# Shaping a minibinder against a HigB family toxin

The target is a HigB family toxin from a type II toxin-antitoxin system of Rhodocytophaga aerolata. The binding site spans several strands and the neighboring helices, and a helical, 65-residue minibinder lies across it.

Target sequence: MIVFPNREKIAKKNEYPESILHTLDAFYKIAYAAHWQTPSAVKQIFPEAEILKDGRIIIDIANQYHLIVKINPQFGAVHVQFFESYGKLSEILSSSSYLKKLEPLDKTTS

Starting binder: MSESERMLAYMRAVLREYMRELREARRRGDRADIKIFEEYIRETREHYPEQAREVREERRRGGNQ

Modelled complex:
């Protein structure tokens, strides 16, 4: 699938540890080769991912960072919306009405 | 349509969606959401000229199908 934005734009936002960048690269490689038609297809590759009510997916990276993505099968696209540390993302979620309204479909089945 | 052309079309659709969401956030006075959608729009706009140039260069090489 196409992956937006490209990995380099995400990797340049902060000084990430090399182990984190390698894991991000692995996601980009998997997503580029993928043909995901549903959020459930993403969860089959990333079983601990959480699917939100609006179809966005939260993926844990090395137990330190969260990757929030949205798929659009009509465009064949994976949109990387957030790649932030757990603390930073928690801060954003607590302050945003848009993000607060997003709930996991079922967190226990993750 | 090439992957580059799909990316450019997707970026236009995303901008349209985010601009609509920003207008709605402004109407309800939601400062946190305003900031989020302004950032989303800014990031998408930063990438757009680069993507448009990539499409144009592909077409010049005779890769347009």
């Amino acid at each position: 699938m196409i992956v937006f934005p490209n990995r380099e734009k995400i990797a340049k936002k902060n000084e990430y540890p090399e182990s984190i960048l390698h894991t991000l690269d692995a996601f980009y490689k998997i997503a580029y080769a993928a043909h995901w038609q549903t959020p459930s297809a993403v969860k089959q590759i990333f079983p601990e991912a959480e699917i939100l009510k609006d179809g966005r997916i939260i993926i844990d990276i090395a137990n330190q960072y969260h990757l929030i993505v949205k798929i659009n099968p009509q465009f064949g696209a994976v949109h990387v919306q957030f790649f932030e540390s757990y603390g930073k993302l928690s801060e954003i979620l607590s302050s945003s009405s848009y993000l607060k309204k997003l709930e996991p479909l079922d967190k226990t089945t993750s | 349509m090439s992957e580059s052309e799909r990316m450019l079309a997707y970026m236009r659709a995303v901008l349209r969606e985010y601009m609509r969401e920003l207008r709605e956030a402004r109407r309800r006075g939601d400062r946190a959401d305003i900031k989020i959608f302004e950032e989303y729009i800014r990031e998408t706009r930063e990438h757009y000229p680069e993507q448009a140039r990539e499409v144009r260069e592909e077409r010049r090489r005779g890769g347009n199908q």

Every structure here is computed, and every effect on binding is a prediction from the modelled interface, not a measurement. Each variant is built on, and compared with, the current lead, meaning the best design so far.

## 1. What happens to binding in the D33L variant?

It likely goes down. The binder's Asp33, in helix 2, hydrogen-bonds to the target's Ser96 and the backbone of Ser97 and Tyr98. Leucine cannot make those side-chain bonds, which may be why the variant cannot be placed reliably on the target. Asp33 stays.

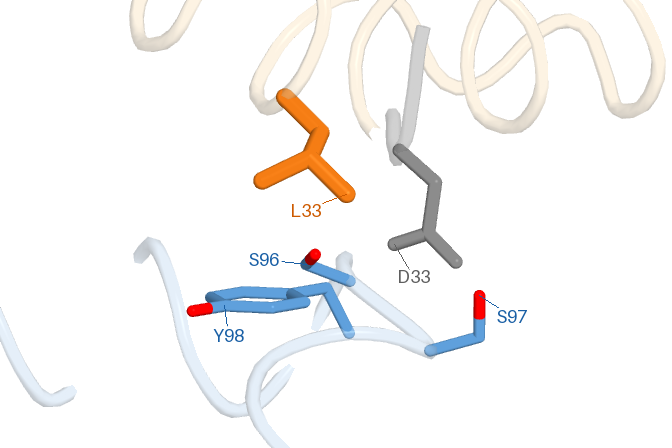
D33L beside target Ser96, Ser97 and Tyr98, with the old side chain gray, the new one orange and target residues blue. Throughout, dashed lines are the polar contacts of just the one model drawn; the discussion ignores those that don't recur across predictions.

## 2. Might H47D make this a weaker binder?

Not weaker; it is predicted to be stronger. His47, in binder helix 2, rests against the target's Phe4 and Lys9, whereas aspartate forms a salt bridge with that lysine. The binder's Glu46 also takes over from Glu50 in pairing with Lys9. Better charge matching plausibly explains the gain, and this becomes the current lead.

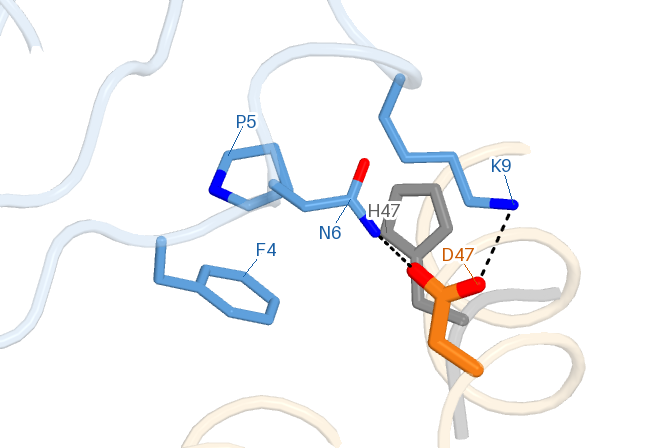
H47D with target Phe4, Pro5, Asn6 and Lys9.

## 3. Does Y10W weaken binding?

Yes, the predicted loss is large. Tyr10, in binder helix 1, nestles among the target's Ile2, Phe4, Asn72, Phe75, Ala77 and His79, hydrogen-bonding to the last. With tryptophan, no dependable binding arrangement emerges, perhaps because the double ring is too bulky. The lead keeps Tyr10.

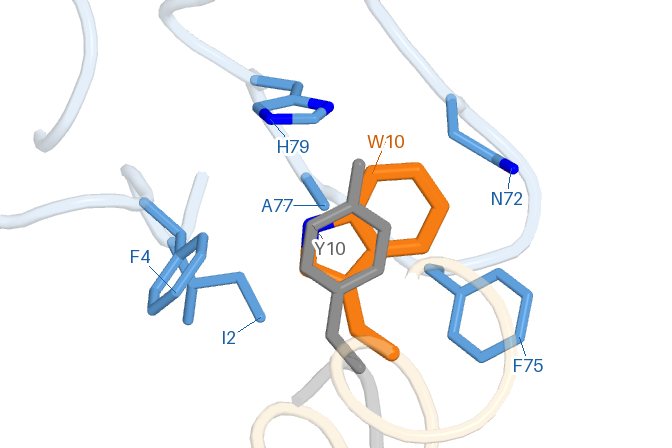
Y10W amid target Ile2, Phe4, Asn72, Phe75, Ala77 and His79.

## 4. Does E3K/M11Q push affinity up or down?

Down, by prediction. In binder helix 1, Lys3 still touches the target's Ile2 and Tyr32 but lacks the hydrogen bond Glu3 makes to Tyr32. Gln11 sets a polar amide against the target's Phe4 in place of greasy methionine. Either could be costly, and neither is kept.

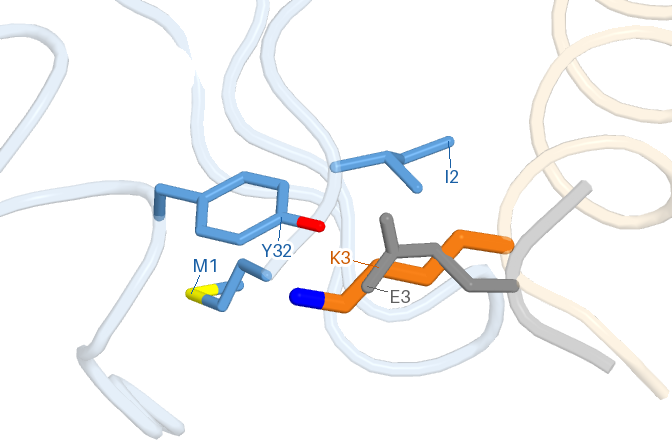
E3K near target Met1, Ile2 and Tyr32.

## 5. Should Y10H be considered a gain-of-binding variant?

No, it is expected to lose binding. Histidine keeps most of the tyrosine's neighbors, but loses the target's Ile2 and hydrogen-bonds to Asn72 instead of His79. A smaller, more polar ring probably suits this largely hydrophobic pocket less well. The lead is unchanged.

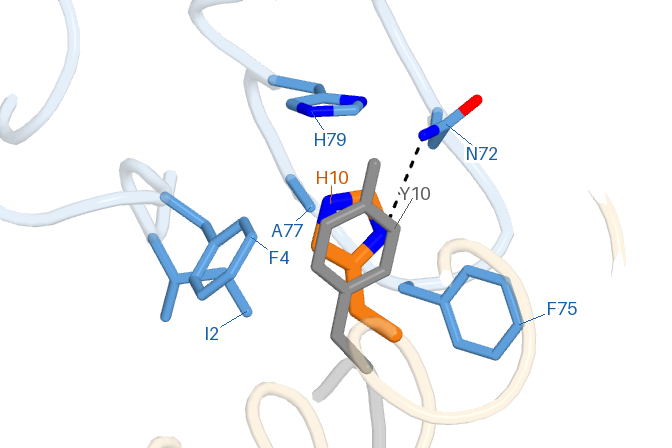
Y10H amid target Ile2, Phe4, Asn72, Phe75, Ala77 and His79.

## 6. What happens to binding with A13F?

It likely goes up. Position 13 of binder helix 1 touches the target's Phe75 both before and after. A phenyl ring presumably covers more of that aromatic side chain than alanine's methyl can. Phe13 joins the lead.

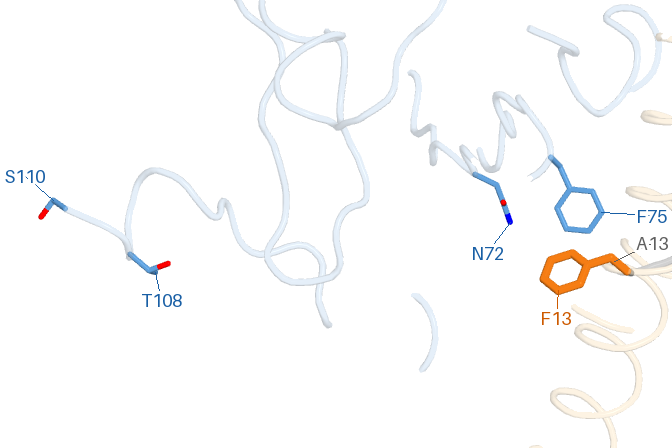
A13F with target Asn72, Phe75, Thr108 and Ser110.

## 7. Might P49K make this a weaker binder?

Not weaker, just about equivalent in the prediction. Neither proline nor lysine at this spot in binder helix 2 has a lasting contact with the target, and the contacts that shift elsewhere bring no net benefit. Pro49 stays.

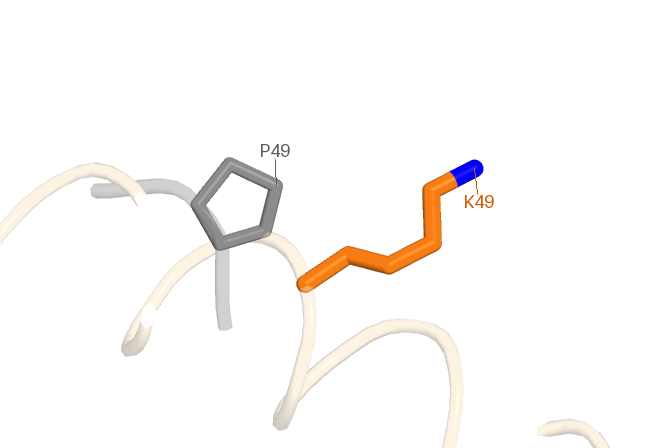
P49K, with no target residue close enough to draw.

## 8. Does M7R/Y10H/D30N weaken binding?

Yes, modelled binding is weaker. In binder helix 1, Arg7 keeps methionine's contact with the target's Ile2 but loses Phe4. In the binder's loop, Asn30 preserves aspartate's hydrogen bond to the target's Ser97. His10 again gives up Ile2 and the bond to His79, and since it is unfavorable alone, it may account for the decline. None is kept.

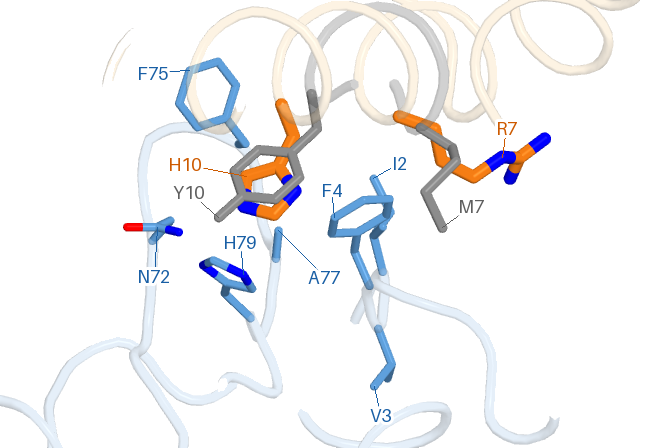
Y10H and M7R with target Ile2, Val3, Phe4, Asn72, Phe75, Ala77 and His79.

## 9. Does A32T push affinity up or down?

Neither direction, the prediction suggests. In binder helix 2, threonine lies against the target's Ser95 and Ser96 just as alanine does, and its hydroxyl finds no new hydrogen bond. The lead retains Ala32.

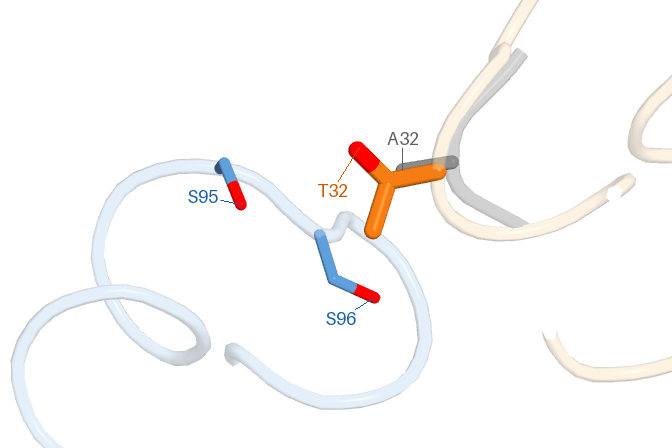
A32T beside target Ser95 and Ser96.

## 10. Is M11I/A52E/R53A a gain-of-binding variant?

No, it is predicted to lose binding. The binder's Ile11 meets the target's Phe4 as methionine does, while positions 52 and 53 in helix 2 stay clear of the target. Elsewhere, the binder's Val14 loses Phe4 and its Tyr40 loses a hydrogen bond to the target's Gln81 backbone. The contacts don't single out a culprit, and the set is dropped.

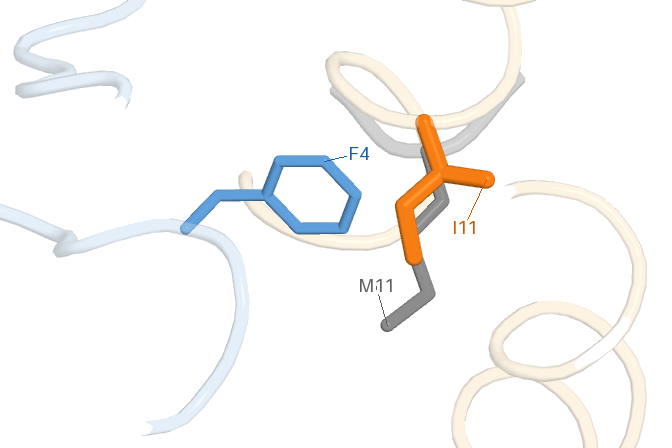
M11I next to target Phe4.

## 11. What happens to binding with R26L/R28K?

It likely stays put. Both sit late in binder helix 1, where position 26 makes no consistent target contact and position 28 only grazes the target's Ser97, before and after. The lead stands.

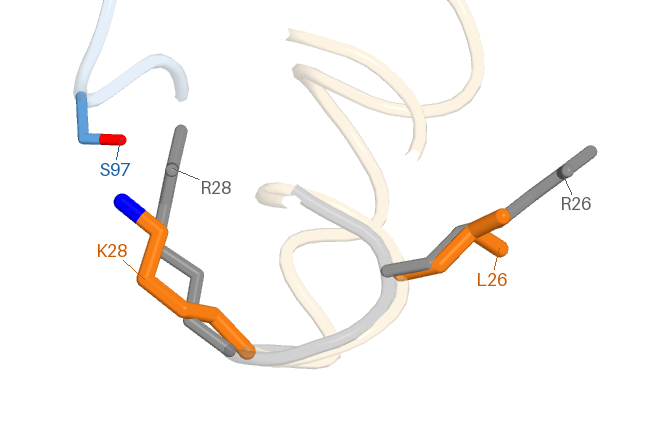
R28K and R26L with target Ser97.

## 12. Might Y10F/M11I/Y40K make this a weaker binder?

No, computed binding is stronger. The binder's Phe10 occupies the same pocket without tyrosine's hydrogen bond to the target's His79, and Ile11 stays against the target's Phe4. In binder helix 2, Lys40 keeps a hydrogen bond to the target's Gln81 backbone and adds contact with Phe82, although it nears the like-charged target Lys13. No substitution can take sole credit, and all three enter the lead.

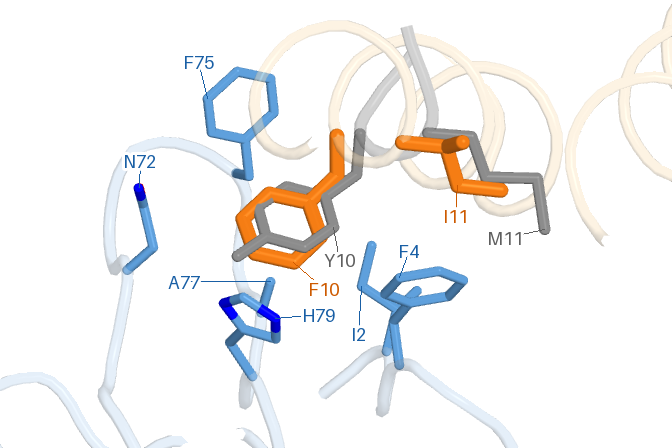
Y10F and M11I with target Ile2, Phe4, Asn72, Phe75, Ala77 and His79.

## 13. Does Y48L/E54I weaken binding?

No, it is predicted to strengthen it. Neither position, both in binder helix 2, engages the target steadily before or after, so contacts don't explain the gain. An effect on the binder's own fold is possible. Both are carried forward.

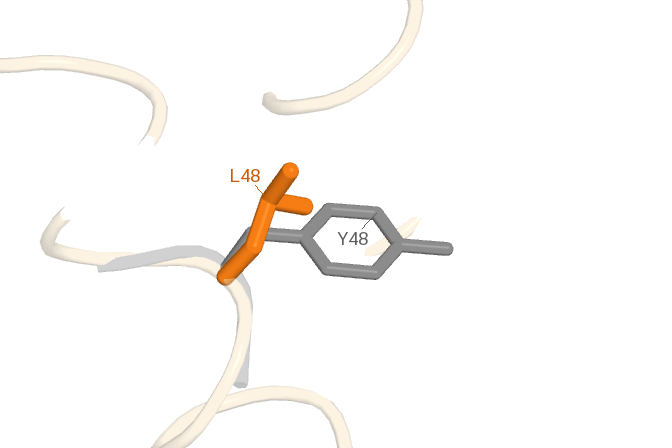
Y48L, with no target residue near enough to show.

## 14. Does F13K/F37W push affinity up or down?

Sharply down, by prediction. The binder's Lys13 still reaches the target's Phe75, but offers a charged chain instead of a ring. In binder helix 2, the larger Trp37 stays on the target's Tyr98, while neighboring Ile36 loses the target's Leu99. Lost aromatic packing, added bulk or both could be responsible. Both phenylalanines stay.

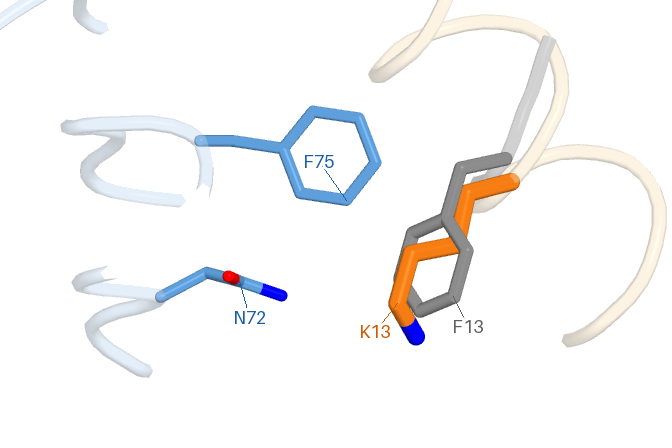
F13K near target Asn72 and Phe75.

## 15. Should E43Q be considered a gain-of-binding variant?

No, the predicted effect is about neutral. Glu43, in binder helix 2, has a salt bridge to the target's Lys13 and a backbone hydrogen bond with its Lys9. Glutamine merely brushes Lys9, so those links appear dispensable. The lead keeps Glu43.

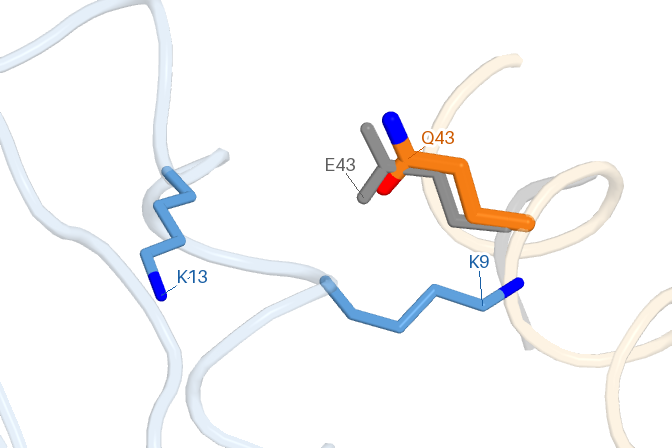
E43Q with target Lys9 and Lys13.

## 16. What happens to binding with R6Q/M7V/F10T?

It likely falls a long way. In binder helix 1, Gln6 keeps arginine's hydrogen bond to the target's Phe75 backbone but no longer lies against that residue, and Val7 loses the target's Phe4. Thr10 reaches only Phe4 and Ala77. Shrinking these side chains together probably leaves the hydrophobic patch underfilled, and none is adopted.

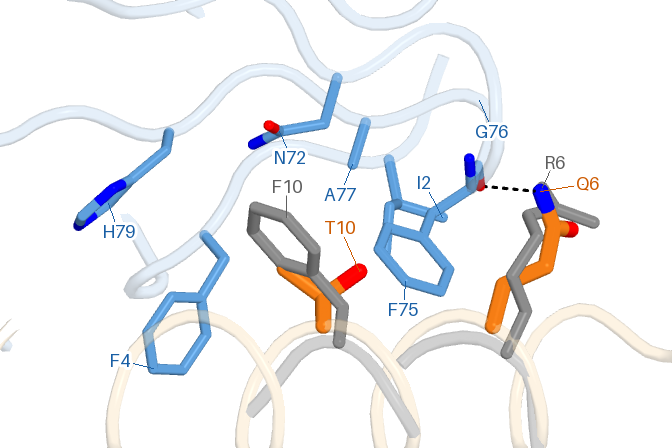
F10T and R6Q with target Ile2, Phe4, Asn72, Phe75, Gly76, Ala77 and His79.

## What this target wants

The best design is variant 13, carrying Y10F/M11I/A13F/Y40K/H47D/Y48L/E54I. It is predicted to bind far better than the starting design, with a confidently modelled interface.

Final binder: MSESERMLAFIRFVLREYMRELREARRRGDRADIKIFEEKIRETREDLPEQARIVREERRRGGNQ

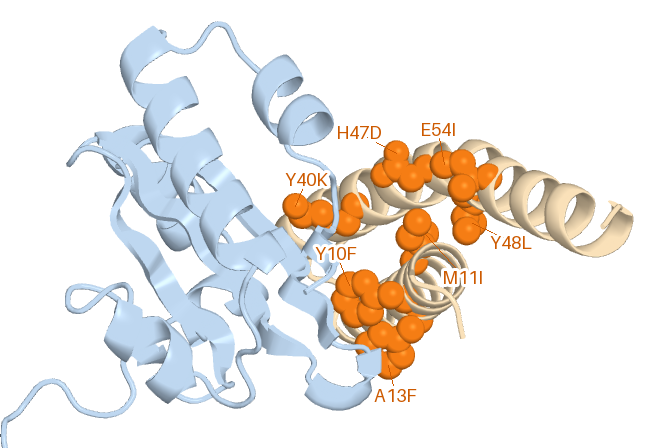
The final complex, with the target pale blue, the binder pale orange and side chains that differ from the start as orange spheres.

On binder helix 1, the predictions favor hydrophobic cover for the target's Ile2, Phe4 and Phe75. Position 10 is central and suits a six-membered aromatic ring, phenylalanine or tyrosine. Phe13 suits the target's Phe75, with the binder's Arg6, Met7 and Ile11 completing the patch.

On helix 2, they favor Asp33 for hydrogen bonds to the target's Ser96 to Tyr98 stretch, and Asp47 opposite the target's Lys9. The binder's Ile36 and Phe37 cover the target's Leu99 and Tyr98. Lys40, Leu48 and Ile54 are supported only as parts of combinations, while binder positions 26, 28, 32, 43 and 49 tolerate the substitutions tried.

The predictions argue against leucine at binder position 33, tryptophan or histidine at 10, and combinations that put smaller or more polar side chains on the hydrophobic face of helix 1.